The target is an HTH arsR-type domain-containing protein from Actinomycetota.

Target sequence: MEPTEGQFDLAVDTFKLMADNTRLRIVWALLHGEHSVNELASHLLVNPAGVSQHLAKLRSARLVNVRRDGNKAFYSLPSGHVQQLVEHALFHADHVDDNYLEQCDETSHQVRGQR

Starting binder: SRAEVRALAEQMGEDLREVWEGADPEEREKLVREAAKDARKAMEDEEEFDELLDFFIDRLVEALEAQ

All structures here are predicted, and every statement about binding is computed from their interfaces rather than measured.

The first variant makes two swaps in the binder, Glu21 to Asp and Gln67 to Asn. Glu21, on helix 1, rests against the target's Asn71 and hydrogen-bonds to it, while Gln67 has no lasting contact with the target. Predicted binding is essentially unchanged, and the starting design remains the parent. Asp21 keeps the hydrogen bond without the packing, so a shorter acid seems tolerable here.

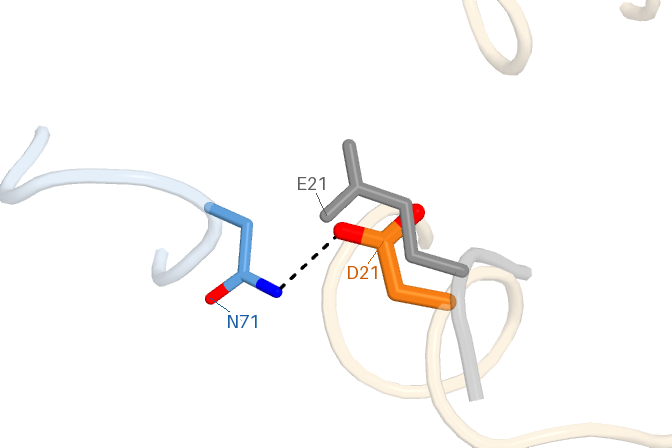
Glu21 to Asp beside the target's Asn71, with the old side chain gray, the new one orange and target residues blue. Only one of the repeated predictions is pictured each time, with dashes for its possible hydrogen bonds; only those that persist from model to model count as bonds in the text.

Next, Asp15 to Thr is paired with Ala42 to Arg. Asp15, on helix 1, nestles against the target's Val37 and hydrogen-bonds to its Ser52 and Tyr75; Ala42, on helix 2, has no consistent partner. The variant is predicted to bind more weakly. Thr15 loses the bond to Ser52, and Arg42 reaches the target's Gln53 and Lys57, bringing two positive charges together. Either effect could be responsible.

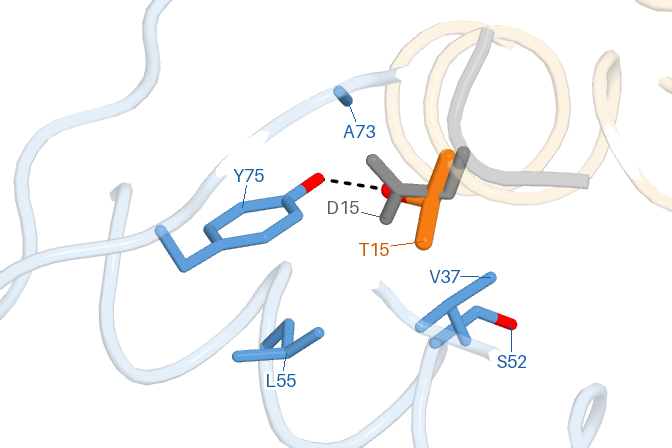
Asp15 to Thr among the target's Val37, Ser52 and Tyr75.

Glu18 to Asp comes with Ala35 to Arg. Glu18 forms a backbone-to-backbone hydrogen bond with the target's Asn71 and a salt bridge with its Lys72, while Ala35 grazes the target's Ala49 and Gln53. This design is predicted to bind far more weakly. No reliable complex emerges, so contacts cannot show whether the shorter acid or the bulky arginine is at fault.

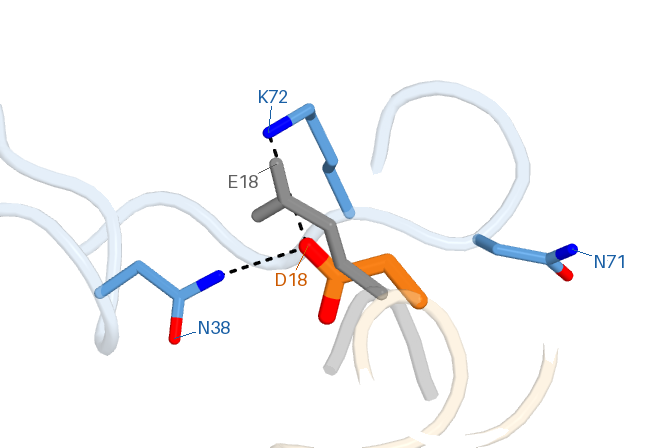
Glu18 to Asp near the target's Asn38, Asn71 and Lys72.

Two neighboring charges are reversed by Arg17 to Glu and Glu18 to Lys. Both original residues touch the target's Asn71, with Arg17 close to its like-charged Arg68 and Glu18 paired with its Lys72. Much weaker binding is predicted. The binder's placement is uncertain, though a lysine facing Lys72 would plausibly turn attraction into repulsion.

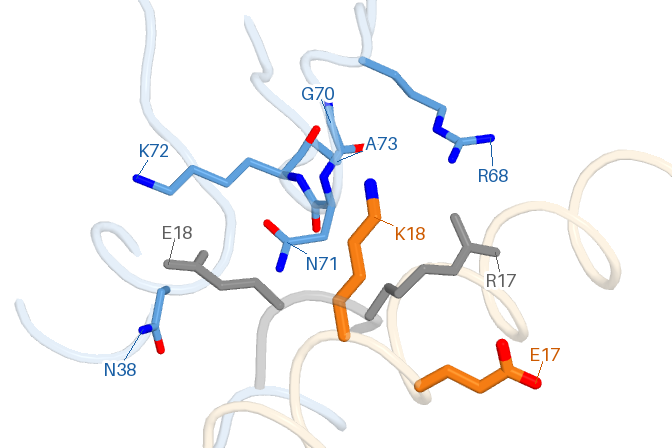
Arg17 to Glu and Glu18 to Lys, overlaid on the parent's pose near the target's Arg68, Asn71 and Lys72.

The same two residues, which lie against the target's Asn71, undergo Arg17 to Pro and Glu18 to Asn. The result is predicted to bind far more weakly. Both still touch Asn71 and the backbone bond survives, but neutral Asn18 cannot form the salt bridge to the target's Lys72. Proline may also strain helix 1. New links from the binder's Glu14 to the target's Arg59 and Arg68 apparently do not compensate.

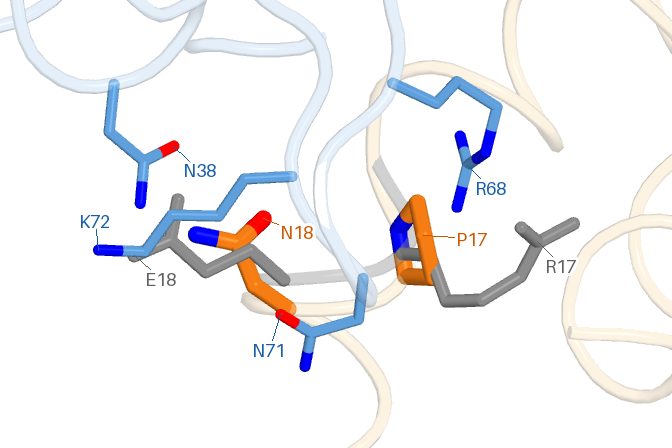
Arg17 to Pro and Glu18 to Asn beside the target's Arg68, Asn71 and Lys72.

Glu18 to Leu replaces the partner of the target's Asn71 and Lys72, and Ala42 to Val enlarges a residue with no regular contact. Binding is predicted to be much weaker. Leu18 still lies against both target residues but has neither the salt bridge nor the backbone bond, while Val42 only brushes the target's Gln53 and Lys57. Nonpolar contact seems a poor substitute for glutamate.

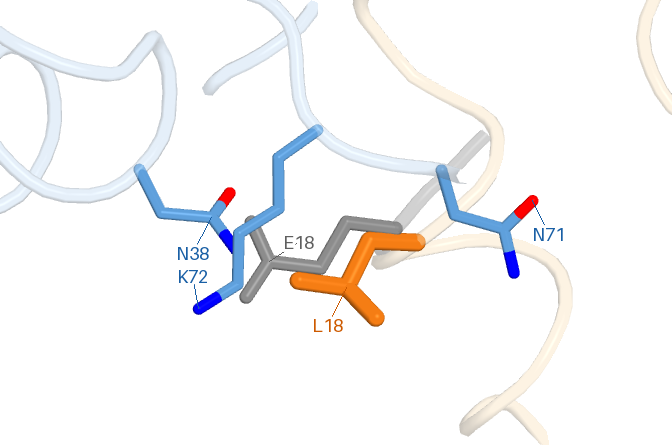
Glu18 to Leu with the target's Asn38, Asn71 and Lys72.

Glu14 to Lys and Arg17 to Asp reverse the charges around the target's Arg68, which forms a salt bridge with Glu14 and sits near Arg17. The variant is predicted to bind far more weakly and cannot be placed with confidence. An acid at position 17 may be unable to offset a positive charge where Arg68 had its partner.

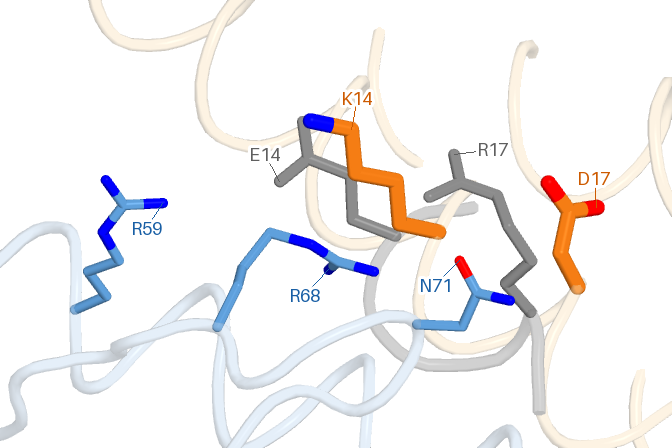
Glu14 to Lys and Arg17 to Asp near the target's Arg59, Arg68 and Asn71.

Another variant combines Val19 to Phe with Ala42 to Val. Val19 touches only the target's Pro48, and Ala42 makes no stable contact. This one is predicted to bind more tightly and becomes the parent. Phe19 spans the target's Val37, Asn38 and Pro48, and Val42 meets its Lys57. The binder's Asp38 also settles against the target's Ala49 and Gly50, hydrogen-bonding to the glycine backbone. The ring probably covers a partly nonpolar patch that valine cannot span, although either swap may contribute.

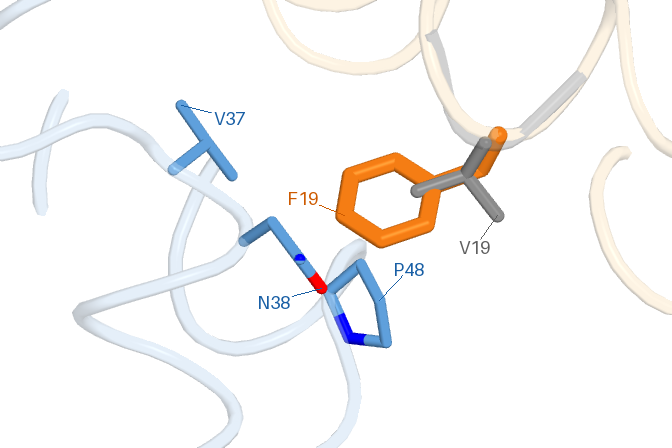
Val19 to Phe beside the target's Val37, Asn38 and Pro48.

Phe19 to His and Glu21 to Arg alter the ring on that patch and a hydrogen-bond partner of the target's Asn71. Predicted binding weakens. Arg21 preserves the Asn71 contacts, but His19 retains only the target's Pro48, and helix 2 loses some packing. The smaller, more polar ring likely suits the patch less well, even though the binder's Glu18 gains polar links to the target's Asn38 and Lys72.

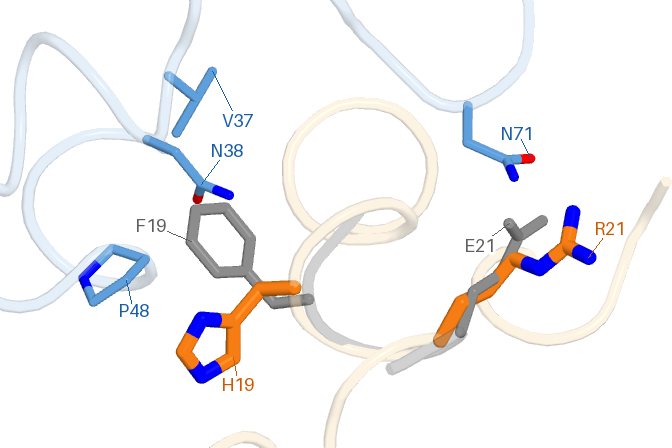
Phe19 to His and Glu21 to Arg with the target's Val37, Asn38, Pro48 and Asn71.

Asp15 to Val is tried with Val42 to Asp. In the parent, Asp15 bonds to the hydroxyls of the target's Ser52 and Tyr75, and Val42 leans on its Lys57. The pair is predicted to bind much more weakly. There is no dependable model of the complex, but valine's side chain cannot accept hydrogen bonds, which is a likely cost.

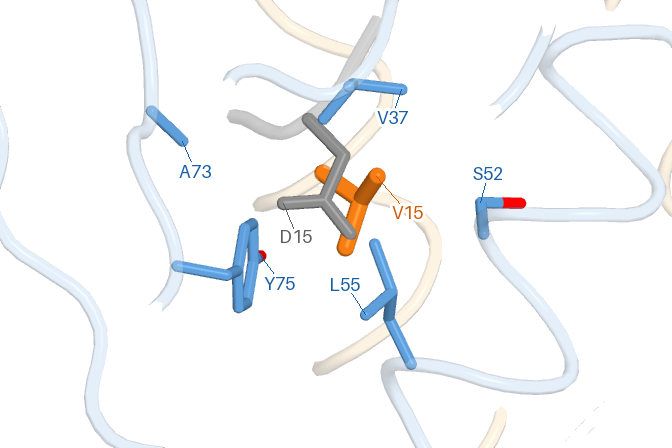
Asp15 to Val among the target's Val37, Ser52 and Tyr75.

Glu21 to Ala and Ala35 to Gly trim one residue bonded to the target's Asn71 and another that skims its Ala49. The variant is predicted to bind more weakly. Ala21 hardly reaches Asn71, and the binder's Phe19 loses contact with the target's Val37 and Asn38. The missing hydrogen bond may have steadied this end of helix 1, and glycine may loosen helix 2.

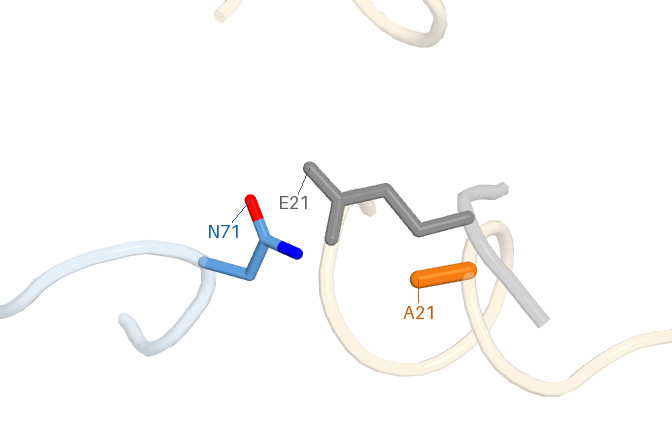
Glu21 to Ala beside the target's Asn71.

Gln11 to Glu is combined with Asp38 to Glu. Gln11 contacts the target's Ala56 and Arg59; Asp38 lies along its Ala49, Gly50 and Gln53, bonded to the Gly50 backbone. Tighter binding is predicted, and both swaps pass into the new parent. Glu11 keeps only the Arg59 contact, where opposite charges may help, although no salt bridge appears. Glu38 retains its packing and hydrogen-bonds to Gln53 instead, perhaps thanks to its longer reach. The two contributions cannot be separated.

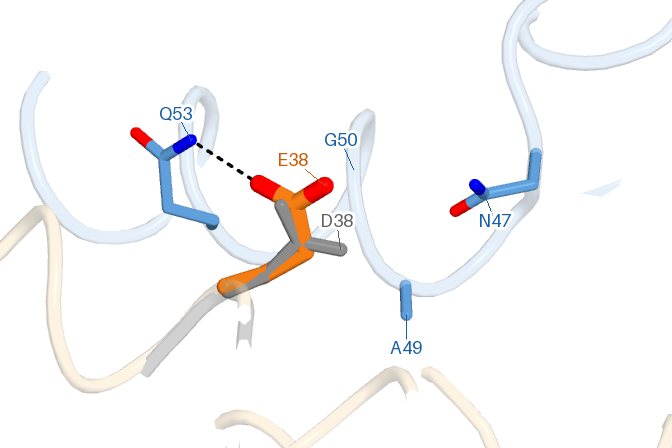
Asp38 to Glu near the target's Ala49, Gly50 and Gln53.

Glu14 to Leu and Glu18 to Lys replace acids that rest against the target's Arg68 and Lys72, respectively, without salt bridges in this parent. The design is predicted to bind far more weakly. Its docking is unresolved, but losing two acids and adding a lysine probably sits badly with this basic part of the target.

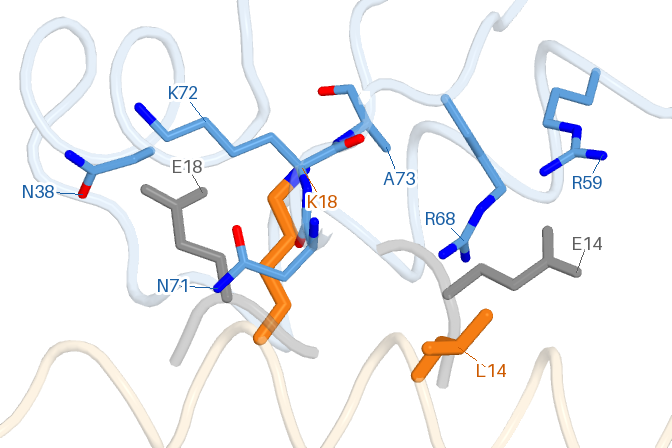
Glu14 to Leu and Glu18 to Lys, overlaid on the parent's pose near the target's Arg59, Arg68 and Lys72.

Asp15 to Glu lengthens the partner of the target's Ser52 and Tyr75, while Glu21 to Tyr changes a residue bonded to its Asn71. Predicted binding falls sharply. Glu15 keeps both hydrogen bonds but no longer touches the target's Val37, and the binder's Met12 parts from Ser52. Tyr21 meets Asn71 without bonding to it. A poorer fit at position 15, the lost bond at 21, or both may explain the drop.

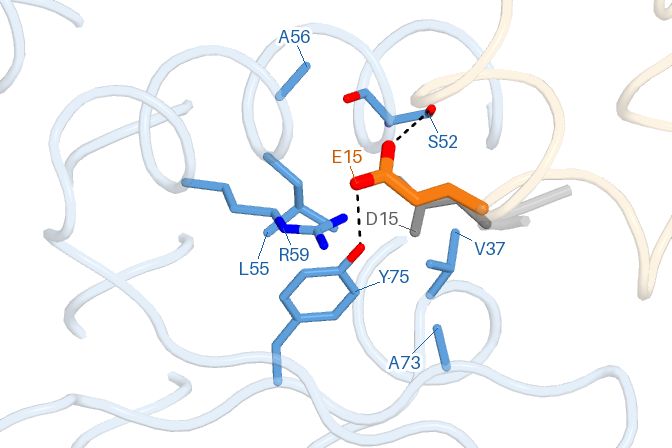
Asp15 to Glu among the target's Val37, Ser52, Arg59 and Tyr75.

Asp15 to Thr and Glu21 to Trp revisit the same partners of the target's Ser52, Tyr75 and Asn71. This variant is predicted to bind far more weakly. Thr15 bonds only to Tyr75, Trp21 offers Asn71 packing alone, and the binder's Glu38 loses its bond to the target's Gln53. Threonine has now missed the Ser52 bond in two settings, suggesting that one hydroxyl cannot do the work of the carboxylate.

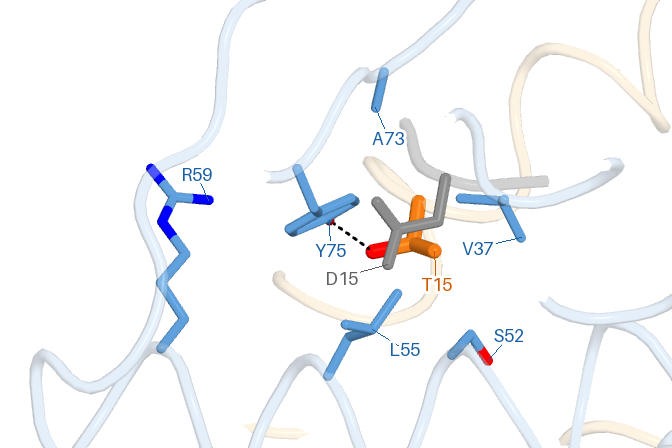
Asp15 to Thr with the target's Val37, Ser52 and Tyr75.

Glu18 to Gln accompanies Glu38 to Asp. Glu18 contacts the target's Asn71 and Lys72, and Glu38 hydrogen-bonds to its Gln53. Much weaker binding is predicted. Asp38 returns to bonding with the target's Gly50 backbone, while Gln18 keeps the parent's contacts. These small shifts hardly explain so large a loss; the missing negative charge near Lys72 may matter.

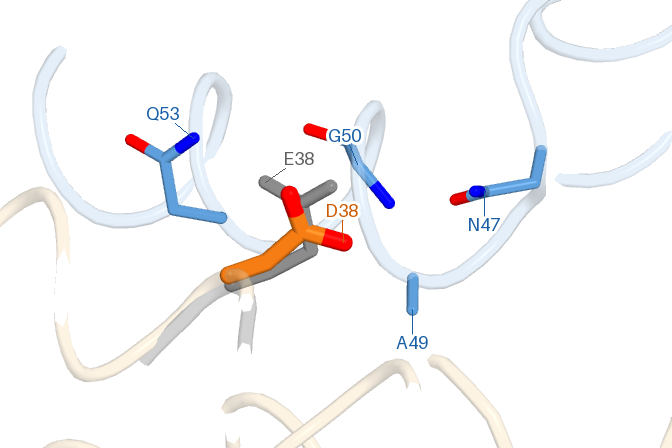
Glu38 to Asp near the target's Ala49, Gly50 and Gln53.

Asp15 to Lys and Glu18 to Lys exchange the acid held by the target's Ser52 and Tyr75 and the one beside its Asn71 and Lys72. The variant is predicted to bind far more weakly, with no trustworthy bound arrangement. Lysine's charged tip cannot accept hydrogen bonds, and the target's nearby basic residues probably repel it.

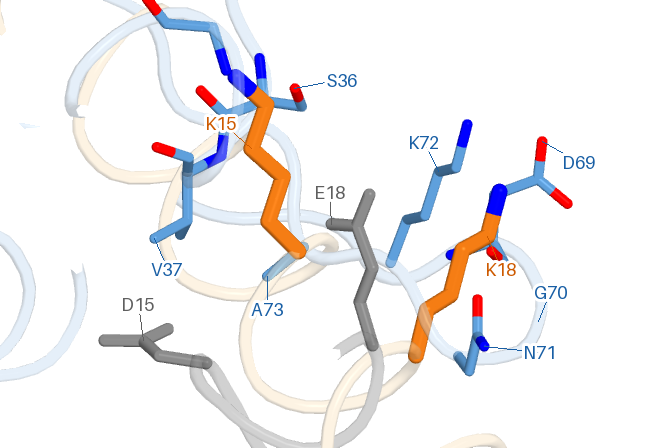
Asp15 to Lys and Glu18 to Lys, overlaid on the parent's pose near the target's Val37, Asn71 and Lys72.

Met12 to Tyr is paired with Glu18 to Gln. Met12 lies against the target's Ser52 and Gln53, and Glu18 against its Asn71 and Lys72. Binding is predicted to be far weaker. Both new residues keep the same partners, so the contacts offer no explanation. The recurrence of Gln18 in a large loss points toward charge, though tyrosine's bulk cannot be excluded.

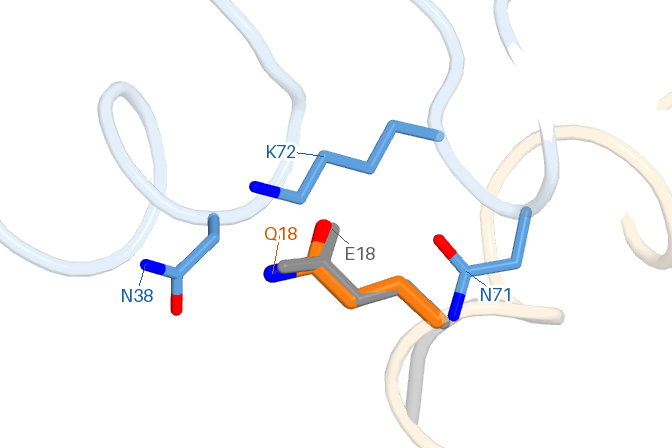
Glu18 to Gln beside the target's Asn38, Asn71 and Lys72.

The best design carries Gln11 to Glu, Val19 to Phe, Asp38 to Glu and Ala42 to Val. It is predicted to bind far more tightly than the starting binder, through a confidently modelled interface.

Final binder: SRAEVRALAEEMGEDLREFWEGADPEEREKLVREAAKEARKVMEDEEEFDELLDFFIDRLVEALEAQ

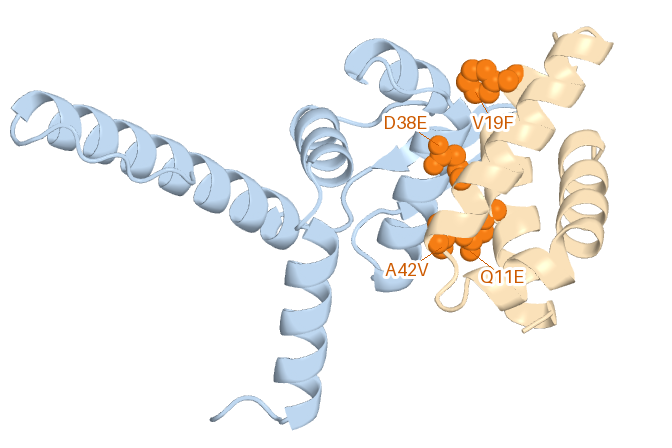
The whole final complex, with the target pale blue, the binder pale orange and side chains that differ from the start as orange spheres.

The predictions favor a binder whose first helix presents acids of the right length to the target. Asp15 bridges the target's Ser52 and Tyr75, and Glu18 sits beside its Lys72 while making a backbone bond to its Asn71. Every variant replacing either is predicted to bind more weakly, even with the other acid, though each also carries a second swap. Glu11 and Glu14 face the target's Arg59 and Arg68, and binder position 21 appears to need a side chain that can hydrogen-bond to Asn71, such as Glu or Asp.

Around these polar anchors, the favored design lays Met12 and Leu16 on the target helix bearing Ser52, and Phe19 across the target's Val37, Asn38 and Pro48. From helix 2, Glu38 bonds to the target's Gln53 and a small nonpolar Val42 meets its Lys57. The predictions argue against lysine at binder positions 14, 15 and 18, a neutral residue at 18, a small polar ring at 19, alanine or aromatics at 21, and either charge at 42.